The starting design is an antibody Fv that sits against a mostly helical patch of its target, L-rhamnose mutarotase from Alphaproteobacteria. The structures and outcomes described here all come from a computer model, and none has been checked by experiment.

Target: MGDLGLHVSGFVLRVRPGKTEEYKRRHAEIWPEMLRALRASGVVSYDIFLNEPNRMVFGHLFRRHALDPNVPEDPVIIRWRGYMADVLEMAGDQPLREPLEHVFHMEFDTGVHPDAVRDA

Starting design: VH: QVQLQQPGAELVKPGASVKLSCKASGYTFTEYPMNWVKQRPGQGLEWIGNINALIRWIHYNEKFKNKATLTVDTSSSTAYMQLSSLTSDDSAVYYCANLYLDETYWGQGTLVTVSA VL: DIVMTQAAPSVPVTPGESVSISCRSSKSLKDPLGYNSLYWFLQRPGQSPQLLIYRASERYSGVPDRFSGSGSGTAFTLRISRVEAEDVGVYYCLQDLESPKTFGAGTKLELK

Here is the predicted structure of the unmutated complex.
């Protein structure tokens, strides 16, 4: 028996003063290998919202599966983190990340579980 | 084995529009932005802009944002650039290009001639 | 916009000689990881540009080792040792640090 649900993360990062335009630009020019690394980690979709007056970005990320703590992080993701260090507020070598509590989910049902129950 | 296929030439009238195509093969089309570059006869290269279909971003050089419109068709791995309100200043070779490190590739260019 | 300057519009050379082509940027091209976002292209007569060097010094696969790139920050050099007839063309530098991406005006390599 497996868990086939999507895994949702919400988080906040803070952009350094004067760096919000650079933050947007770097995401608009995201590395091809970063897109490959996100796909390989199971990411289905990823949105980032900016509240500019408070220099806050809100990440909303869906994965097909929980991250396996025994699998090393992709080196591309580590490089991206270092690349972004001059635009994000940091805690050591990591962006200062505030996880958000997931308090509401709703979706309209669009169908039946398709491939696991094929007609005979 | 990467190829960016462009038609060789387009002859168009002043005031008209033209839609240039760039069909990509040999790599994953949606992972890379497609760039467009202008070169007038005997002159240098100007970057027009790029489009990344996966992240839904289009960047225009300010000089071209009222001249060029970039689109893609991911099902056919084809990028398009429409040039509007053509004048003789738009007569040039237009290249599509992947411009990313050692994964940089150029199309052969389309010669656009705007005839009076 | 980052201005890319190739001060020499042309460089005459005798086959077998070595030549250096200069490119300067109005702003450091070093990215936050320390890589220089600088490309060198060759455009031979009647052809599209072809990649020679990326990241200022990394030679593209299949490019002869007589081509080398050097420099950092705002000053970059393409060196061609033992120039051959097939090296004739226009050499462009390109910065890819910021949009809009910008080219130098080109340096034409001419055989004497």
């Amino acid at each position: 028996m497996g868990d086939l649900g999507l895994h949702v993360s919400g988080f906040v990062l803070r952009v350094r003063p004067g760096k919000t335009e650079e933050y947007k630009r770097r995401h608009a020019e995201i590395w091809p290998e970063m897109l490959r690394a996100l796909r390989a980690s199971g990411v289905v979709s990823y949105d980032i919202f900016l509240n500019e007056p408070n220099r806050m970005v809100f990440g909303h990320l869906f994965r097909r599966h929980a991250l396996d703590p025994n699998v090393p992080e992709d080196p591309v993701i580590i490089r991206w983190r270092g690349y972004m260090a001059d635009v994000l507020e940091m805690a050591g070598d990591q962006p200062l990340r505030e996880p958000l509590e997931h308090v509401f989910h709703m979706e309209f049902d669009t169908g039946v579980h398709p491939d696991a129950v094929r007609d005979a | 084995q990467v190829q960016l296929q462009q038609p060789g030439a387009e002859l168009v009238k002043p005031g008209a529009s033209v839609k240039l195509s760039c069909k990509a093969s040999g790599y994953t089309f949606t992972e890379y932005p497609m760039n467009w570059v202008k070169q007038r006869p005997g002159q240098g290269l100007e970057w027009i802009g790029n489009i990344n279909a996966l992240i839904r971003w289009i960047h225009y050089n300010e000089k071209f944002k009222n001249k060029a419109t970039l689109t893609v068709d991911t099902s056919s791995s084809t990028a398009y650039m429409q040039l509007s309100s053509l004048t003789s200043d738009d007569s040039a070779v237009y290249y599509c290009a992947n411009l990313y490190l050692d994964e940089t590739y150029w199309g052969q260019g389309t010669l656009v001639t705007v005839s009076a | 916009d980052i201005v890319m300057t190739q001060a020499a519009p042309s460089v005459p050379v005798t086959p077998g000689e070595s030549v250096s082509i200069s490119c300067r940027s109005s702003k450091s091209l070093k990215d936050p990881l320390g890589y220089n976002s600088l490309y060198w292209f060759l455009q031979r007569p009647g052809q599209s540009p072809q990649l020679l060097i990326y990241r200022a010094s990394e030679r593209y696969s299949g490019v002869p080792d007589r081509f080398s790139g050097s420099g950092s920050g705002t000053a970059f050099t393409l060196r061609i040792s033992r120039v051959e007839a097939e090296d004739v063309g226009v050499y462009y530098c390109l910065q890819d640090l910021e949009s809009p991406k910008t080219f130098g005006a080109g340096t034409k390599l001419e055989l004497k």

The prefixes H: and L: mark the binder's heavy and light chains, and unprefixed residues belong to the target. Numbering is sequential along each chain.

The heavy chain covers the stretch from Ala28 to Arg36. H:Glu31 forms a salt bridge with Arg36, while H:Tyr32 and H:Tyr100 lie against Pro32 and hydrogen-bond to Arg36 and Glu33, respectively. CDR-H2 makes nonpolar contacts with Ala28, Ile30 and Leu35. In the light chain, L:Pro32 and L:Leu33 meet the surface around Tyr83, and CDR-L3 hydrogen-bonds to Arg25 and Glu29. Each mutant is built on, and compared with, the best design so far, called the template.

What does H:I55F + L:D31E do?

Result: The pair is predicted to be neutral. H:Ile55 rests against Ala28, Ile30 and Leu35, whereas the flat phenylalanine ring keeps only Ile30. The longer L:Glu31 just reaches Tyr83. Neither edit is kept.

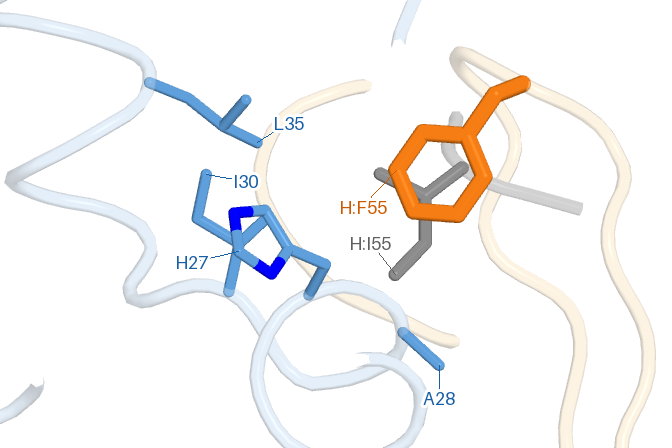
H:I55F near His27, Ala28, Ile30 and Leu35, with the old side chain gray, the new one orange and target residues blue. Throughout, dashed lines are the polar contacts of just the one model drawn; the text goes by what most predictions agree on, which may be fewer bonds.

How does H:N52G + L:L97R fare?

Result: No real change is predicted, and the template stays. Glycine gives up the faint contact of H:Asn52 with Leu35. L:Arg97 replaces a backbone hydrogen bond to Arg25 with a salt bridge to Glu22, but also lies near the positive Arg26, so attraction and repulsion may cancel. The pose shifts too, complicating that reading.

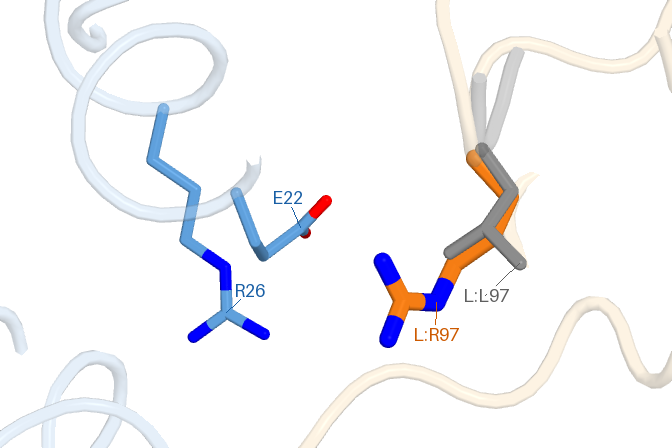
L:L97R with Glu22 and Arg26.

What follows from H:E31D + H:W57F + L:K30S?

Result: This mutant comes out level with the template and is set aside. The shorter H:Asp31 pairs with Arg39 instead of Arg36. H:Phe57 covers Ala28 as tryptophan did, and L:30 makes no lasting target contact as either lysine or serine.

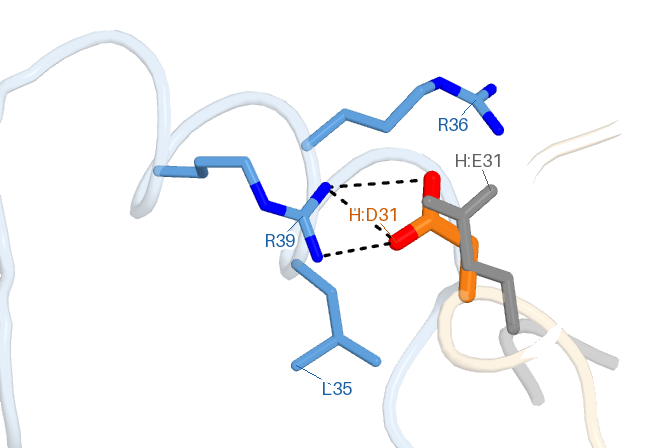
H:E31D with Leu35, Arg36 and Arg39.

What is the effect of H:Y32V + H:Y100F?

Result: The prediction is neutral, so the template stands. Both positions stay against Pro32, but removing the tyrosine hydroxyls costs the hydrogen bonds to Arg36 and Glu33. H:Phe100 adds contact with Trp31, and H:Arg56 and H:Ile58 engage the target's C-terminal tail, which may compensate.

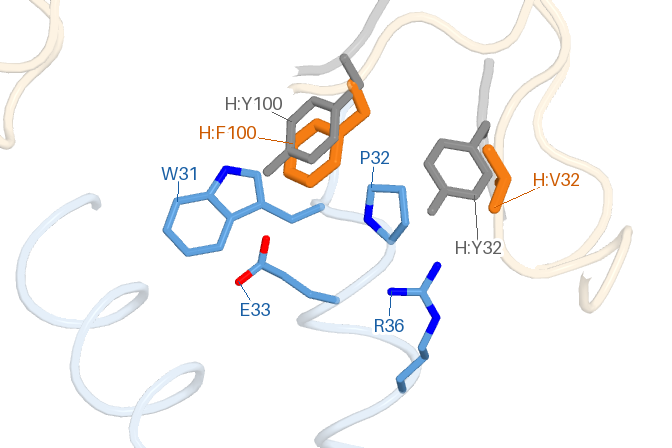
H:Y32V + H:Y100F with Trp31, Pro32, Glu33 and Arg36.

What happens with H:Y32W + L:P32D?

Result: The combination is predicted to be strongly deleterious and is dropped. The model cannot place this binder reliably, so its contacts are unknown. L:Pro32 lay against Tyr83 and Asp86, where an aspartate could meet charge repulsion, but the added bulk of H:Trp32 could also be responsible.

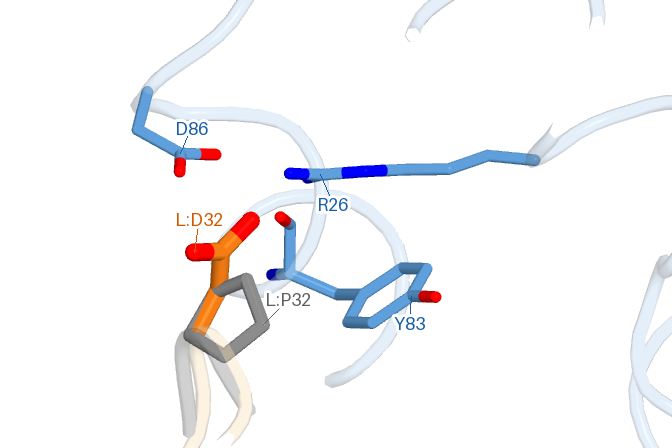
L:P32D laid onto the template's pose, with Arg26, Tyr83 and Asp86.

How does L:P32I + L:L33F + L:L97I compare?

Result: It comes out behind in the prediction and is discarded. L:Ile32 keeps Tyr83 but loses Asp86, and L:Phe33 keeps Trp31, Arg79 and Tyr83 but loses Gly82. L:Ile97 only grazes Arg25, and the hydrogen bond from L:Ser99 to Glu29 disappears. All the replacements are nonpolar, suggesting that shape matters here.

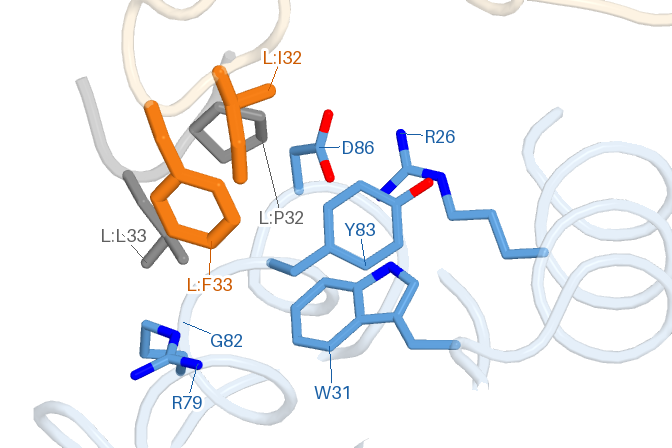
L:P32I + L:L33F with Trp31, Arg79, Gly82, Tyr83 and Asp86.

What does H:E31D + H:N52Q + H:W57F do?

Result: These edits are predicted to be beneficial, and all enter the template. H:Asp31 again switches from Arg36 to Arg39, H:Phe57 holds Ala28, and H:Gln52 brushes Leu35 as asparagine did. L:Pro32 loses Asp86. Since H:E31D + H:W57F was neutral alongside L:K30S, the difference may lie in gaining H:Gln52 or keeping L:Lys30. The contacts do not explain it.

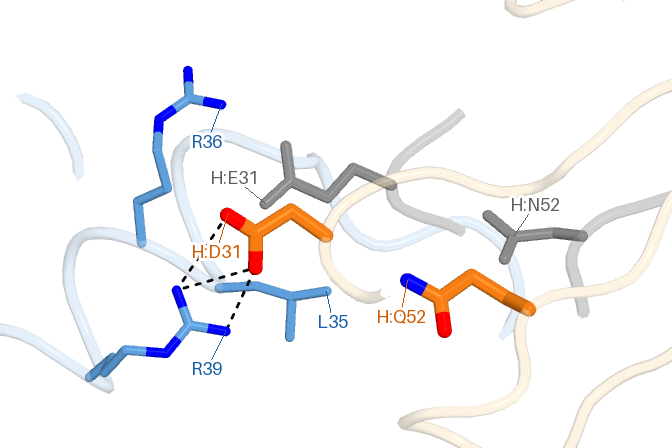
H:E31D + H:N52Q with Leu35, Arg36 and Arg39.

How does H:F57D + H:Y100F fare?

Result: It falls far behind in the prediction, leaving the template unchanged. H:Phe100 again gains Trp31 and loses the hydrogen bond to Glu33, a trade tolerated in an earlier mutant. Suspicion therefore falls on H:Asp57. It still contacts Ala28, but a carboxylate is a poor substitute for a ring against a methyl group.

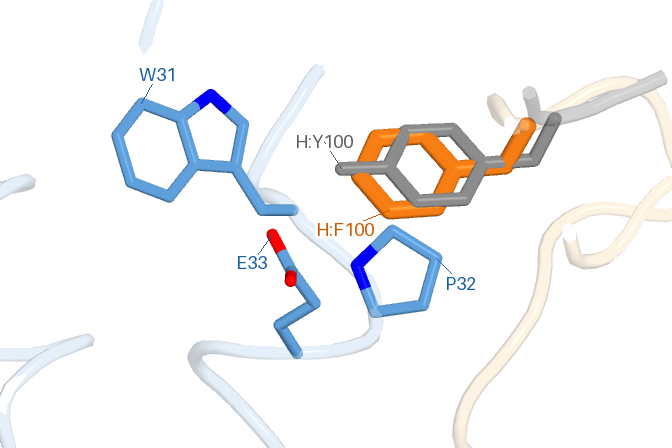
H:Y100F with Trp31, Pro32 and Glu33.

What follows from H:Q52R + H:I55R + L:K101Y?

Result: A strongly deleterious effect is predicted, and none of the edits is kept. H:Arg52 hydrogen-bonds to the Ala28 backbone and lies against Glu29. However, H:Arg55 abandons the isoleucine's contacts with Ala28 and Ile30, H:His59 leaves Ala28, and L:Ser99 loses Glu29. L:101 stays off the target. The new hydrogen bond probably cannot repay the lost packing.

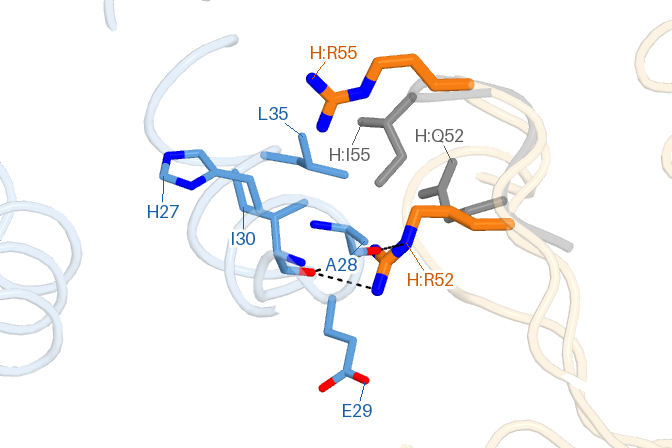
H:Q52R + H:I55R with Ala28, Glu29, Ile30 and Leu35.

What is the effect of H:L54E + L:L33K?

Result: This mutant comes out far behind, with no dependable predicted placement, and is dropped. H:Leu54 covered Leu35, and L:Leu33 nestled among Trp31, Arg79, Gly82 and Tyr83. Charges are costly to bury at such sites, and a lysine might also be repelled by Arg79. Either edit could account for the loss.

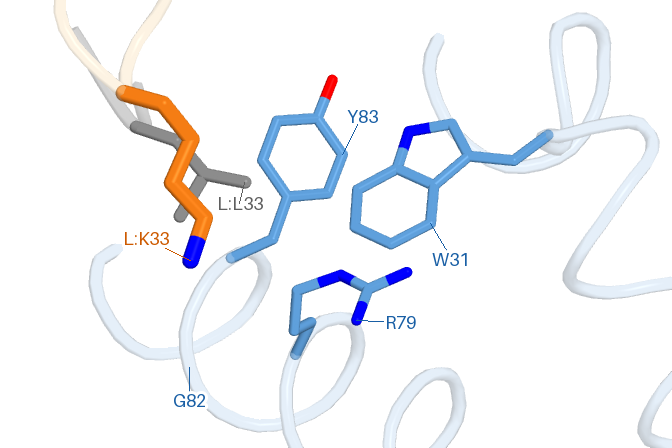
L:L33K with Trp31, Arg79, Gly82 and Tyr83.

What happens with H:L54P + H:F57E + L:S99N?

Result: The set is predicted to be strongly deleterious, so the template holds. H:Pro54 retains only a slight contact with Leu35 and may distort the loop, while L:Asn99 preserves the hydrogen bond to Glu29. H:Glu57 puts an acid against Ala28, as H:Asp57 did, strengthening the suspicion that negative charge is unwelcome there.

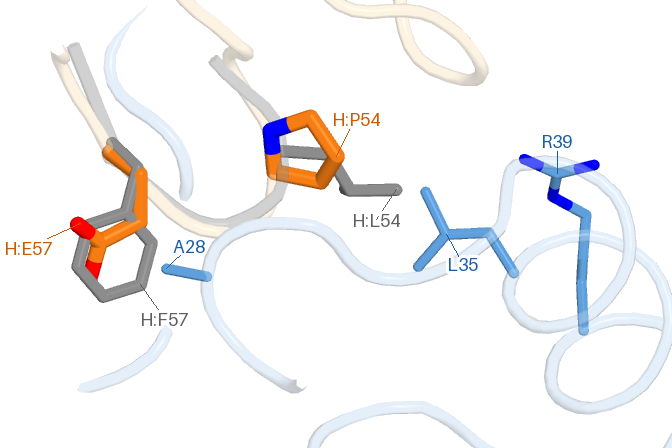
H:L54P + H:F57E with Ala28, Leu35 and Arg39.

How does H:P33A + H:I55L compare?

Result: It comes out ahead in the prediction and becomes the template. H:33 makes no lasting target contact before or after. H:Leu55 only skims Ile30 and Leu35, where isoleucine pressed on Ala28 and Ile30, and H:Leu54 leaves Leu35. Meanwhile, H:Asp31 adds a salt bridge to Arg36. Removing the proline may let CDR-H1 settle differently, though the two edits cannot be separated.

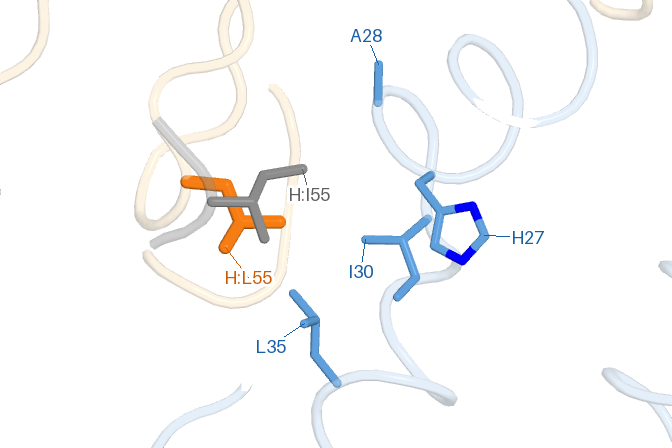
H:I55L with Ala28, Ile30 and Leu35.

What does L:D31I + L:P32F do?

Result: The model predicts a deleterious effect, and the pair is left out. L:Ile31 loses the aspartate's light touch on Tyr83. L:Phe32 meets Gly82 and Tyr83 instead of Tyr83 and Asp86, while neighboring L:Leu33 loses Trp31, Gly82 and Tyr83. The large ring seems to displace the leucine.

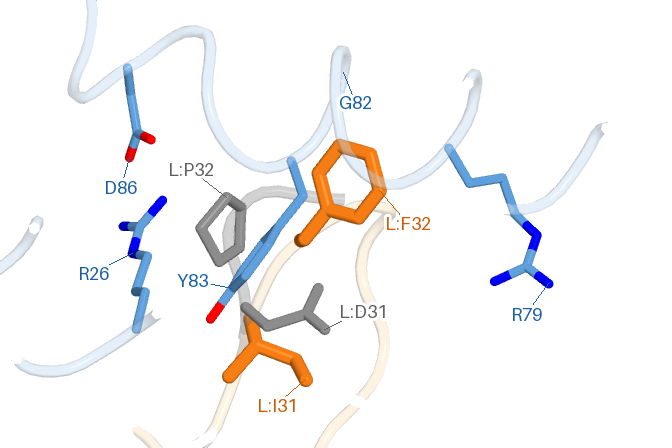
L:D31I + L:P32F with Arg79, Gly82, Tyr83 and Asp86.

How does H:H59R + H:Y100L fare?

Result: The prediction puts it far behind, and it is not carried forward. H:Leu100 keeps Pro32 but loses both the packing and the hydrogen bond with Glu33, perhaps for lack of a broad ring. H:Arg59 keeps Ala28 and extends to the similarly charged Arg25. L:Asp96 also approaches the acidic Glu29, so repulsion may contribute.

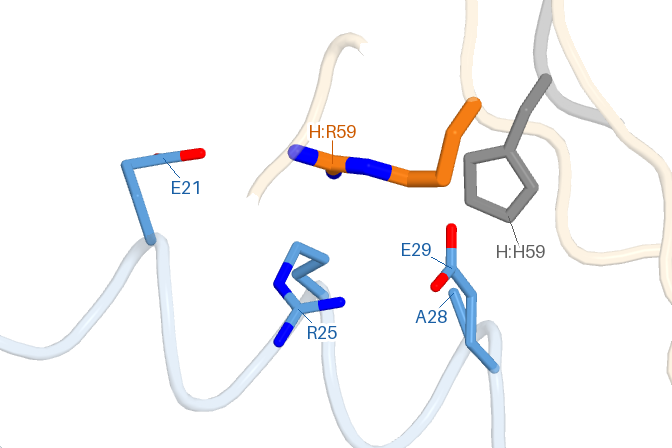
H:H59R with Arg25, Ala28 and Glu29.

What follows from H:Y32H + H:Y100W?

Result: The pair is predicted to be beneficial and joins the template. H:Trp100 spans Trp31, Pro32 and Glu33 and still hydrogen-bonds to Glu33, combining the contacts seen with phenylalanine and tyrosine. That plausibly explains the gain, although H:His32 arrives with it. The histidine keeps Pro32 but drops the hydrogen bond to Arg36, against which H:Asp31 now also rests. L:Ser99 loses Glu29, and L:Arg55 comes near the positive Arg79.

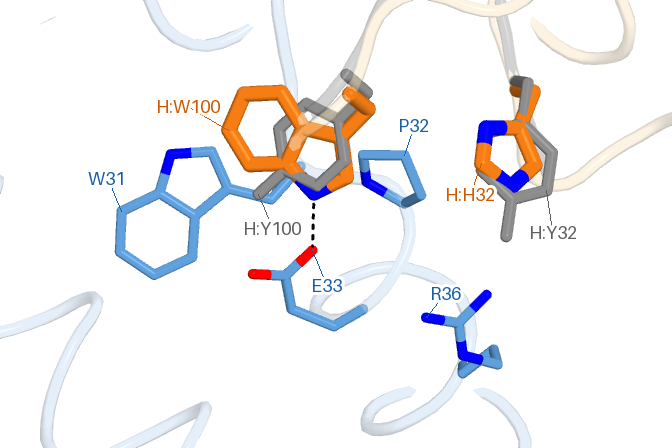
H:Y32H + H:Y100W with Trp31, Pro32, Glu33 and Arg36.

This last mutant is the best overall. It comes out far ahead of the starting design in the prediction, with a confidently modelled interface. It carries H:E31D + H:Y32H + H:P33A + H:N52Q + H:I55L + H:W57F + H:Y100W and the original light chain.

Final design: VH: QVQLQQPGAELVKPGASVKLSCKASGYTFTDHAMNWVKQRPGQGLEWIGNIQALLRFIHYNEKFKNKATLTVDTSSSTAYMQLSSLTSDDSAVYYCANLWLDETYWGQGTLVTVSA VL: DIVMTQAAPSVPVTPGESVSISCRSSKSLKDPLGYNSLYWFLQRPGQSPQLLIYRASERYSGVPDRFSGSGSGTAFTLRISRVEAEDVGVYYCLQDLESPKTFGAGTKLELK

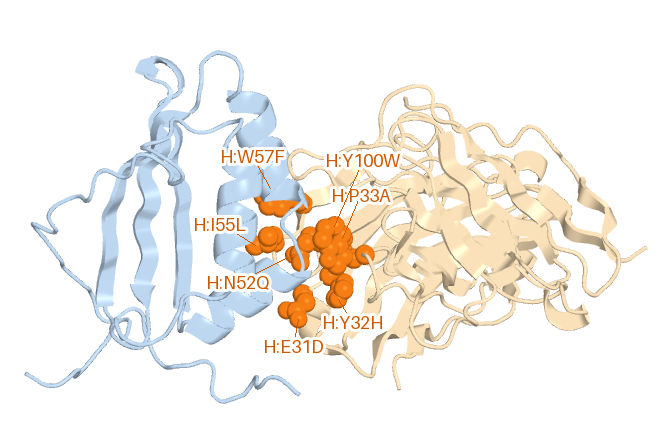
The final complex, with the target pale blue, the binder pale orange and side chains that differ from the start as orange spheres.

For this target, the predictions favor a large aromatic side chain at H:100 that covers Trp31 and Pro32 and donates a hydrogen bond to Glu33, with H:His32 also against Pro32. They favor acids facing the target's arginines: H:Asp31 pairs with Arg36 and Arg39, and H:Glu103 with Arg36. Ala28 appears to suit uncharged rings at H:57 and H:59. The surface around Tyr83 is best matched by the original L:Pro32 and L:Leu33.

As the edits came in groups, the cautions are inferences. The predictions argue against acids at H:57, charges at H:54, H:55 or L:33, a small aliphatic side chain at H:100, and replacing L:Pro32. A new salt bridge or hydrogen bond is no guarantee of a predicted gain when it comes with nearby like charges or lost packing.